Scientist: The target is 2-amino-4-hydroxy-6-hydroxymethyldihydropteridine diphosphokinase from a Gammaproteobacteria bacterium, possibly one domain of it, and the binder is a nanobody.
Target sequence: MPRVYLGIGSNVAREANIAGALESLRERFAPLTVSPVYESKAVGFDGPSFHNLVVGFDTDLDLLALRGALSEVEHRHGRCLEAPRYAPRPLDLDILLYGNRVFRTNGIEVPRRDILQYAFVLRPLADIAPDLRHPANGRRIADLWRAFDQTAQPLWPLPRARR
Starting nanobody: QVQLVESGGGLVQAGGSLRLSCAASGRTVDIRSMGWFRQAPGKERESVAAINWDIGITHYADSVKGRFTISRDNSKNTVYLQMNSLKPEDTAVYYCAAERKLANYPYEERLYWGQGTQVTVSS

The two are predicted to dock like this:
């Protein structure tokens, strides 16, 4: 069974949407390993800050089926292009890793490049999978975090990361 | 870094049909949804139809339900809008839009727009 790591983010009703996402994920993918939650700034233009975390679980689903299942969870917690103005989605679920696969097809990319780009992905991943080796470069996630320019992307751990 | 190119617009008589296409290129791995918006002169841009890229759920504006059909071909990164039973009030510039899954970006920065294609329905 491949081990999956999933990035979770929300900037709308963040505590409730993250709690709802975890409930939905436990229904399908228990047991979950859940990282601490961090507050981070929106990327690019100014916007509401995010809560971010990473979860780990094992699955028998292939990548395409897994992505479909996760899109269903996002849909339950989000909105689509149906509004006169595009409404914000309350929940992002991103596949970061799928076992040791290096894979880029059908609109799926694993390992996800965000792992190497963003503290709000790398830090919580390092919290729950420090000894995991990144499938494309062979480096331990903990070593990647240690080498990361942490001052360029501040994170604020939530005081009560446990739920 | 997503480019959207619309095609298929033109002049058509009322009751006629047109099919619009929108091809996405560049970094398409993160497309979450695509859709069509339209803007008539002096009016605000409005949603016409949208489709979820992964699970295929669709949405239509009330004014086009039963006449327009959105579909996708994920292998070509292309979305289509079949427009049947066209009316003069459907006259507008039609814009393709795509939302990318960009972690922690504000929604406005996740949206990409095509240049638009003119649809004119004569009575």
């Amino acid at each position: 069974m491949p081990r999956v790591y999933l990035g979770i983010g929300s900037n709308v009703a963040r505590e409730a949407n993250i709690a709802g996402a975890l409930e939905s994920l436990r229904e399908r993918f228990a047991p979950l390993t859940v990282s601490p939650v961090y507050e981070s700034k929106a990327v690019g233009f100014d916007g509401p800050s995010f809560h971010n975390l990473v979860v780990g679980f094992d699955t028998d689903l292939d990548l395409l089926a897994l992505r479909g299942a996760l899109s269903e969870v996002e849909h339950r917690h989000g909105r689509c292009l149906e509004a006169p103005r595009y409404a914000p989605r309350p929940l992002d679920l991103d596949i970061l890793l799928y076992g040791n696969r290096v894979f880029r097809t059908n609109g799926i990319e694993v390992p996800r490049r965000d792992i190497l780009q963003y503290a709000f992905v790398l830090r919580p991943l390092a919290d729950i999978a420090p000894d995991l080796r990144h499938p494309a470069n062979g480096r331990r996630i903990a070593d990647l975090w240690r080498a990361f320019d942490q001052t360029a992307q501040p994170l604020w751990p939530l005081p009560r990361a446990r739920r | 870094q997503v480019q959207l190119v619309e095609s298929g617009g033109g002049l058509v008589q009322a009751g006629g049909s047109l099919r619009l296409s929108c091809a996405a290129s560049g970094r398409t791995v993160d497309i979450r949804s695509m859709g069509w918006f339209r803007q008539a002169p002096g009016k605000e841009r409005e949603s016409v139809a949208a489709i979820n890229w992964d699970i295929g759920i669709t949405h239509y504006a009330d004014s086009v339900k039963g006449r327009f059909t959105i579909s996708r071909d994920n292998s070509k990164n292309t979305v289509y809008l079949q427009m049947n039973s066209l009316k003069p009030e459907d006259t507008a510039v039609y814009y393709c839009a795509a939302e990318r899954k960009l972690a922690n970006y504000p929604y406005e920065e996740r949206l990409y727009w095509g240049q638009g294609t003119q649809v004119t329905v004569s009575s």
Both are numbered straight along the chain, not by an antibody scheme. Where does the nanobody sit?

Colleague: On a patch crowded with charge. The target offers R67, R79, R89, R104, R112 and R113, interspersed with acids such as E74, D92, D94 and E109, with greasier ground around L81, Y86 and F120. In the starting design, CDR1 places D30 by R112, and CDR2 pairs D54 with R67 and rests I55 and I57 against H75. CDR3 pairs K101 with E74 and D94 and hydrogen-bonds N104 to S40 and N52. These structures and binding effects are all computed estimates, and only experiments could confirm them.

Scientist: The first step is one substitution in CDR3, P106T. What does it do?

Colleague: It ranks worse, so the starting design stays the running best. P106 rests against the target's A42, while T106 leans on Y118 instead. The whole pose shifts: Y107 leaves P88, and R110 loses its salt bridge with D92. That lost charge pair may cost more than the new contact returns.

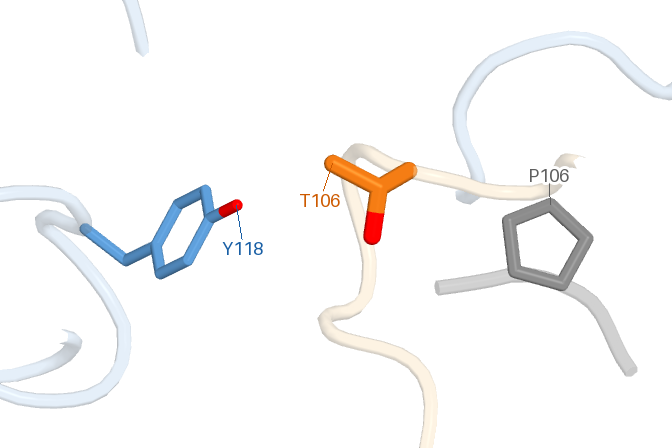
P106T near target residue Y118, with the old side chain in gray, the new one in orange and the target in blue. Throughout, dashed lines are the polar contacts of just the one model drawn; some don't hold up in repeat predictions, and the text doesn't count them.

Scientist: Next, D30K and G35D in CDR1 are combined with A103G and Y107F in CDR3. How does that fare?

Colleague: Far worse, and nothing carries over. The model settles on no reliable pose, so the new contacts can't be read. Before the change, D30 pairs with R112, A103 touches F120, and Y107 lies along Y86, A87 and P88. D30K puts a positive charge where a negative one faced an arginine, which plausibly hurts, but the step can't separate the four.

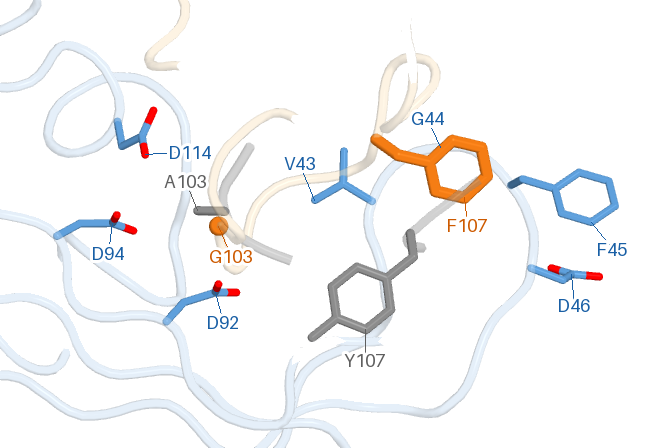
Y107F and A103G, shown with target residues including F45, D46, D92 and D94.

Scientist: Then R27S and G35E in CDR1, I57G in CDR2 and N104T in CDR3, again on the starting design?

Colleague: That set also ranks far worse, with no dependable pose. In the running best, R27 bridges to E109 but crowds R104 and R113, I57 covers H75, and N104 bonds to S40 and N52 while its backbone pairs with V43. Glycine at 57 has no side chain to cover H75, a likely loss, though the blame can't be divided.

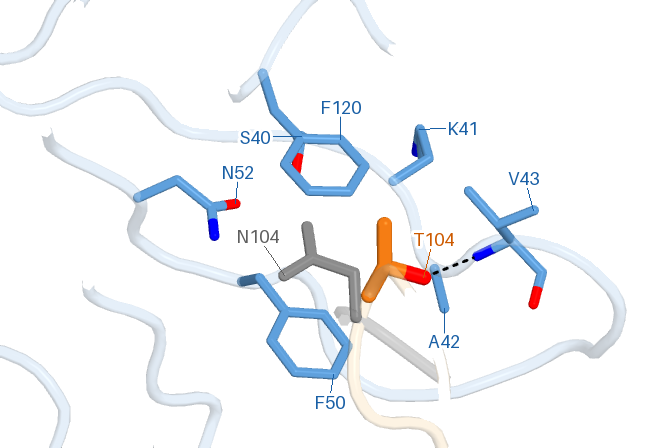
N104T beside target residues S40, V43, N52 and F120.

Scientist: What about V29W and S33Q in CDR1, D54Q in CDR2 and K101W in CDR3?

Colleague: Together they rank worse, and the running best is unchanged. K101 gives up its salt bridges with E74 and D94, and W101 sits on R67 and G107. Q54 still touches R67 but no longer pairs with its charge. W29 moves onto R104, and Q33 makes little contact. The pose shifts too, costing R27 its bridge to E109 and D30 its bridge to R112. Neutral side chains probably can't repay so many lost charge pairs.

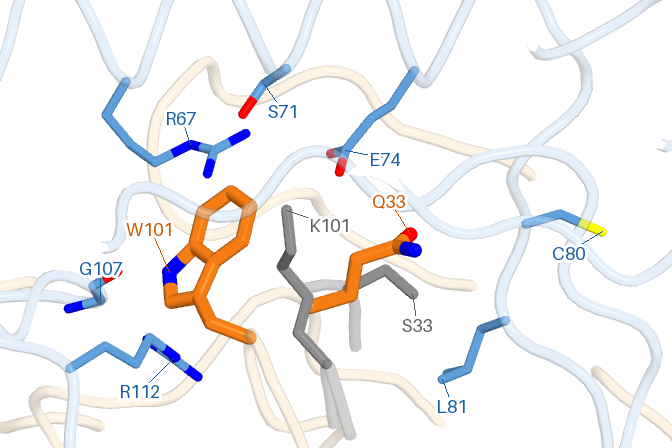
K101W and S33Q among target residues R67, E74, L81 and G107.

Scientist: Now a single substitution in CDR1, R27L?

Colleague: This one ranks better and becomes the running best. R27 has a partner in E109 but sits close to R104 and R113. L27 instead rests on N106, and its backbone pairs with N106 and G107. Nearby, D30 gains a hydrogen bond to the backbone of E109, and I31 pairs backbone to backbone with G107. Removing a positive charge from beside arginines probably helps.

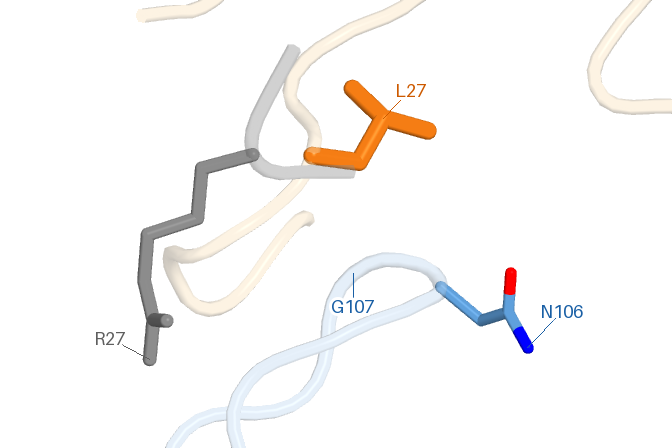
R27L at target residues N106 and G107.

Scientist: With L27 in place, the next step brings R32E, N52D, L102M and Y107G. Result?

Colleague: The combination is predicted to bind better, so all four are carried forward. R32 pairs with E74 and D92, whereas E32 turns to R79 and R89. N52 hardly meets the target, but D52 bonds to S71 and H75 and bridges to R79. M102 makes only slight contact, as L102 did, and G107 gives up packing on L81. An acid at 52 facing R79 is a plausible contributor, but no substitution is tested alone.

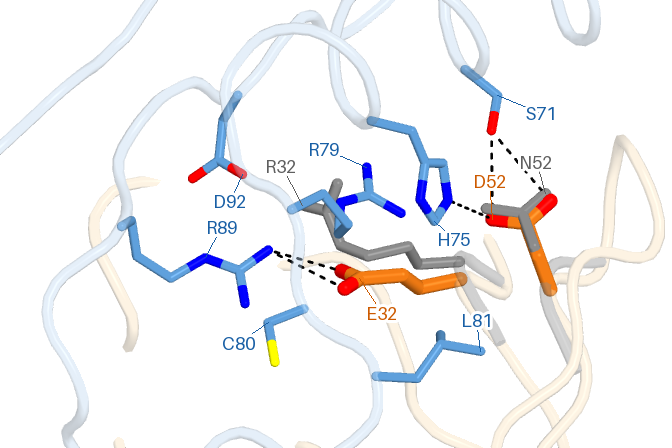
R32E and N52D near target residues S71, H75, R79 and R89.

Scientist: Does L27I, on its own, change much?

Colleague: It ranks far worse, and L27 stays. The model finds no pose it trusts. Leucine and isoleucine are equally greasy and the same size, differing only in where the side chain branches. L27's contacts are packing on N106 and backbone pairing with N106 and G107, and they don't explain so large a drop.

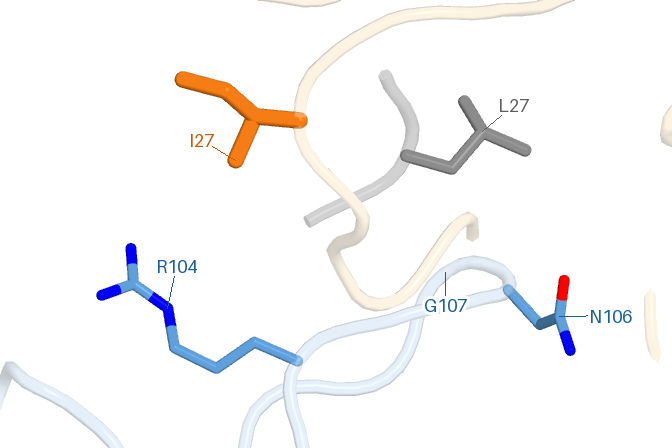
L27I with target residues R104, N106 and G107.

Scientist: And I51L with I55Q in CDR2, plus E99R in CDR3?

Colleague: Far worse again, without a trustworthy pose, so the running best holds. I55 nestles against G68, S71, E72 and H75, while I51 and E99 touch the target only lightly, at L81 and R89. E99R sets a positive charge near R89, a likely source of repulsion, but the effects stay tangled.

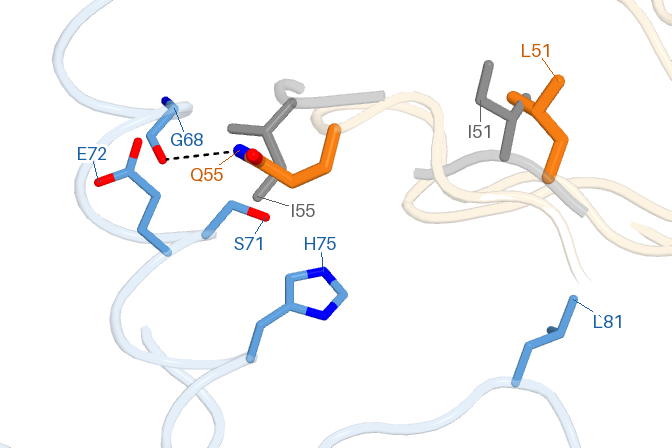
I55Q and I51L around target residues G68, E72, H75 and L81.

Scientist: L27I returns here, now with A50G in CDR2 and Y105W in CDR3. What happens?

Colleague: The set ranks far worse and is dropped, once more with an unreliable pose. A50 packs against L81, and Y105 only grazes V43 and F45. L27I alone already produces a drop of this size, so it may account for this one. What A50G and Y105W add is unknown.

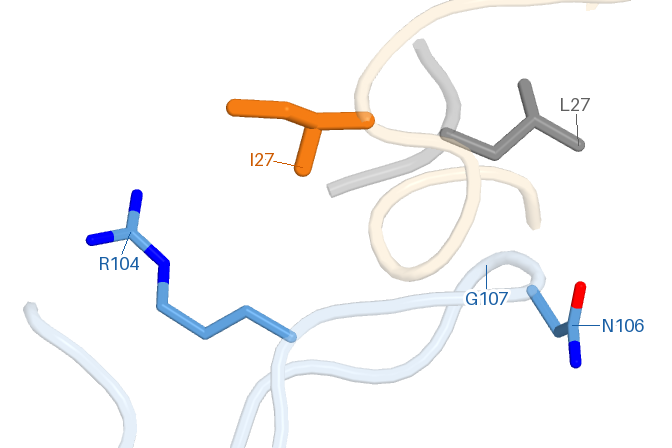
L27I, again with target residues R104, N106 and G107.

Scientist: Next come D54H in CDR2 and K101F, P106Y and G107N in CDR3.

Colleague: They rank far worse, and none is kept. Some contacts do grow: Y106 spreads over F45, G47, P48 and Y86, and N107 hydrogen-bonds to R89. But H54 loses the salt bridge with R67, and F101 lies against D92 and D94 where K101 pairs with them and with E74. L27 also lets go of N106. The extra surface probably doesn't make up for the missing charge pairs.

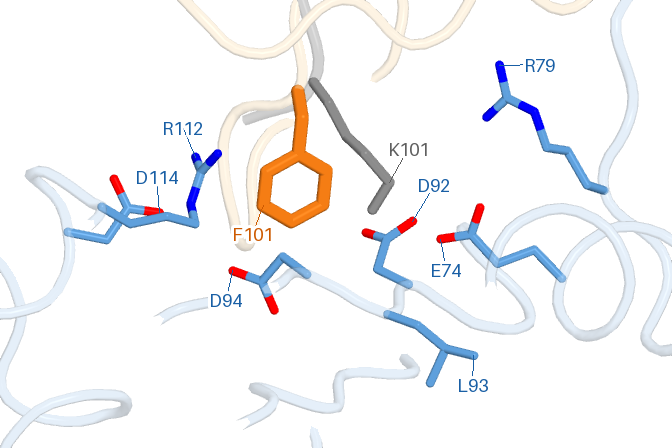
K101F among target residues E74, D92, D94 and R112.

Scientist: Then E32R in CDR1, with A103L and P106T in CDR3?

Colleague: This set ranks better and becomes the running best. R32 is back, pairing with E74 and D92 although R79 and R89 are close. L103 leaves F120 for G7 and D94. T106 hydrogen-bonds to the backbone of D46, pairs backbone to backbone with A87, and packs on F50 and Y86. Threonine brings a hydroxyl that proline lacks, which may help here. Yet P106T alone ranks worse on the starting design, so its value seems to depend on its surroundings.

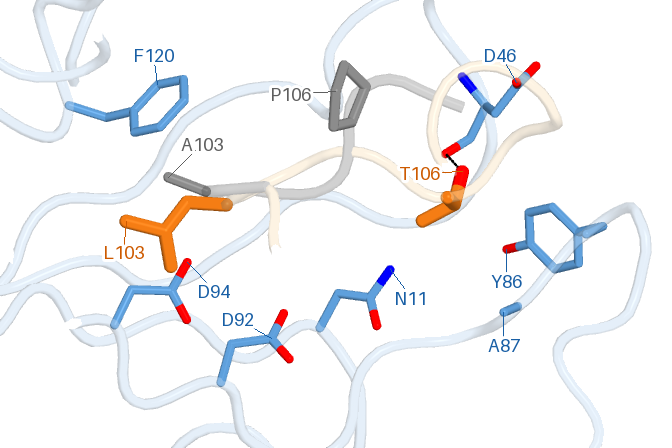
P106T and A103L near target residues D46, Y86, A87 and D94.

Scientist: What do I31V, I57Y and R100K do to that design?

Colleague: They rank far worse, and the running best stands. Y57 looks good locally, bonding to E72 and still covering H75, and K100 moves off R113. In CDR1, though, V31 loses its firm hold on R67 and G107, and L27 loses its contacts with N106 and G107. Those losses may outweigh the gains, but the contacts don't show which substitution causes them.

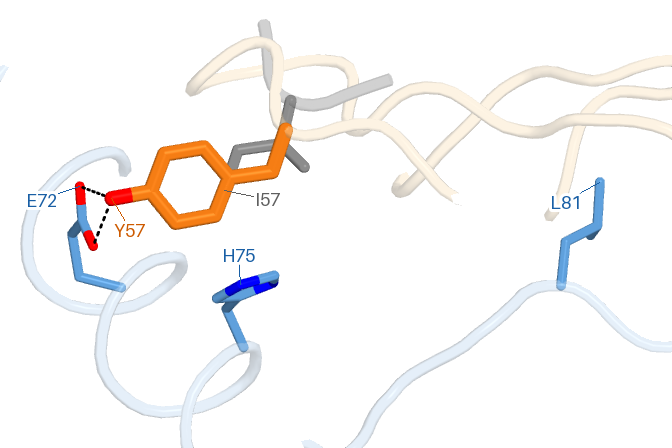
I57Y beside target residues E72, H75 and L81.

Scientist: And I57S and T58A in CDR2, with G107A and R110H in CDR3?

Colleague: Worse, so all four are set aside. S57 only skims H75, A58 has no lasting contact, and A107 adds little. H110 rests on R85 but loses R110's hydrogen bond to the backbone of P84. Elsewhere, D52 loses its bridge to R79, while L103 gains I8 and D92. Serine is smaller and more polar than isoleucine, so it probably covers H75 less well.

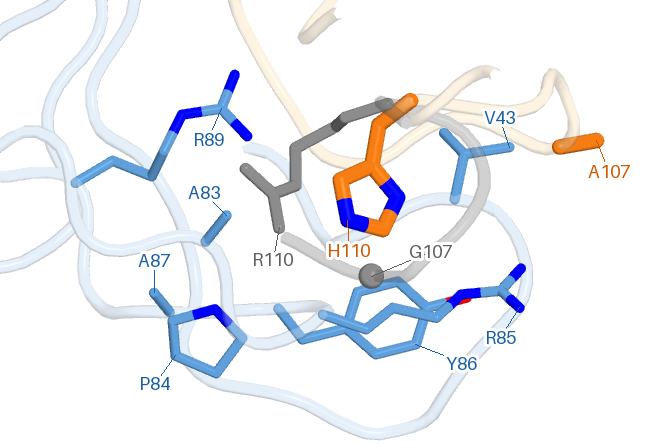
R110H and G107A around target residues P84, R85, Y86 and R89.

Scientist: L27F, D52Q and E108T come next. How do they rank?

Colleague: Far worse, leaving the running best as it is. F27 finds no steady contact, Q52 loses the salt bridge with R79, and T108 loses the one with R85. D30 also drops its contacts with E109. Losing acids that face arginines is a likely part of the cost, though L27F may matter as much.

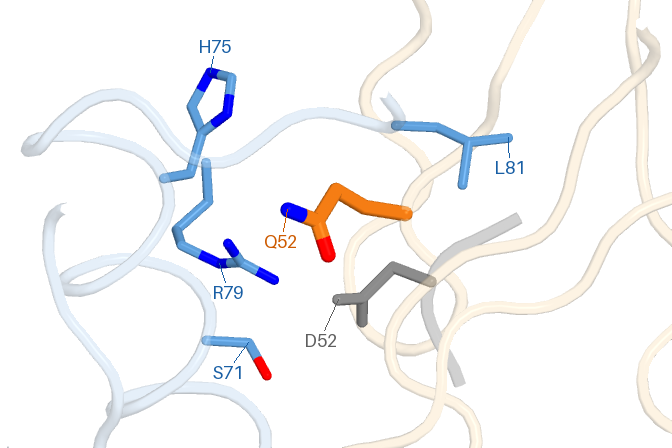
D52Q with target residues S71, H75, R79 and L81.

Scientist: What about D30N in CDR1, with D52G and I57Y in CDR2?

Colleague: That set is predicted to bind worse and isn't kept. N30 still hydrogen-bonds to R67 and to the backbone of E109, and adds D94, but its salt bridges with R67 and R112 are gone. G52 touches nothing steadily. Y57 covers E72 and H75, and L103 gains I8 and D92. Here too, the missing negative charges probably outweigh the new contacts.

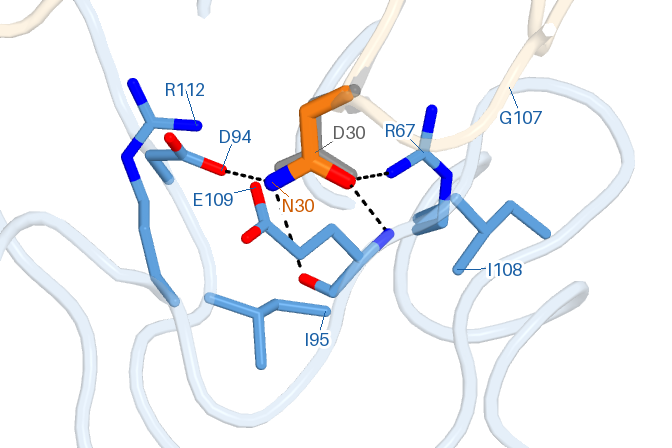
D30N among target residues R67, D94, E109 and R112.

Scientist: So which design finishes on top, and how far is it from the start?

Colleague: The one from the step with E32R, A103L and P106T. It ranks far better than the starting design and differs from it by R27L, N52D, L102M, A103L, P106T and Y107G; position 32 ends as the arginine it began with.
Final nanobody: QVQLVESGGGLVQAGGSLRLSCAASGLTVDIRSMGWFRQAPGKERESVAAIDWDIGITHYADSVKGRFTISRDNSKNTVYLQMNSLKPEDTAVYYCAAERKMLNYTGEERLYWGQGTQVTVSS

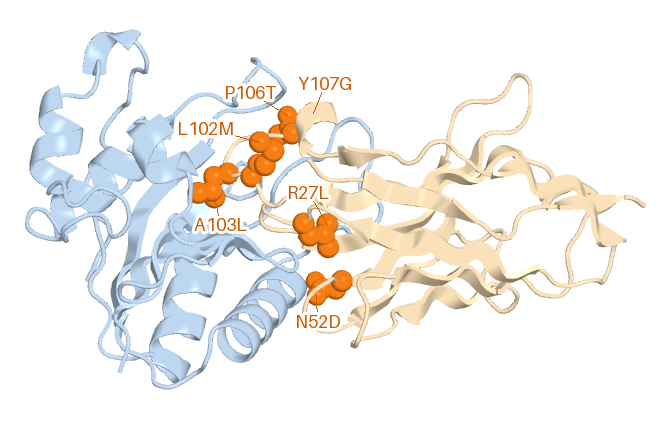
The whole final complex, with the target in pale blue, the binder in pale orange and the side chains that differ from the start as orange spheres.

Scientist: What does this target want from a binder?

Colleague: Above all, the predictions favor charges matched to its mixed surface. Acids suit the arginines: D30 at R67 and R112, D52 at R79, D54 at R67, E99 at R89 and E108 at R85. Basic residues suit the acids, with K101 at E74 and D94 and R32 at E74 and D92. Every set that neutralizes 30, 52, 54, 101 or 108 ranks worse, but always alongside other substitutions, so no single position is proven essential. Position 32 is less clear, since both glutamate and arginine appear in sets that rank better.

Position 27 has the cleanest evidence: leucine beats arginine there, and isoleucine alone is far worse for reasons the contacts don't reveal. In CDR2, the predictions favor keeping I55 and I57 greasy against H75; glutamine at 55 and glycine, serine or tyrosine at 57 appear only in losing sets. In CDR3, N104 suits the polar pocket of S40 and N52, while L103 and T106 belong to a winning set without being proven separately.

What to avoid is trading a charge pair for a larger neutral side chain, placing a positive charge against the arginines without an acid in reach, or assuming a substitution behaves the same in every background, as P106T shows.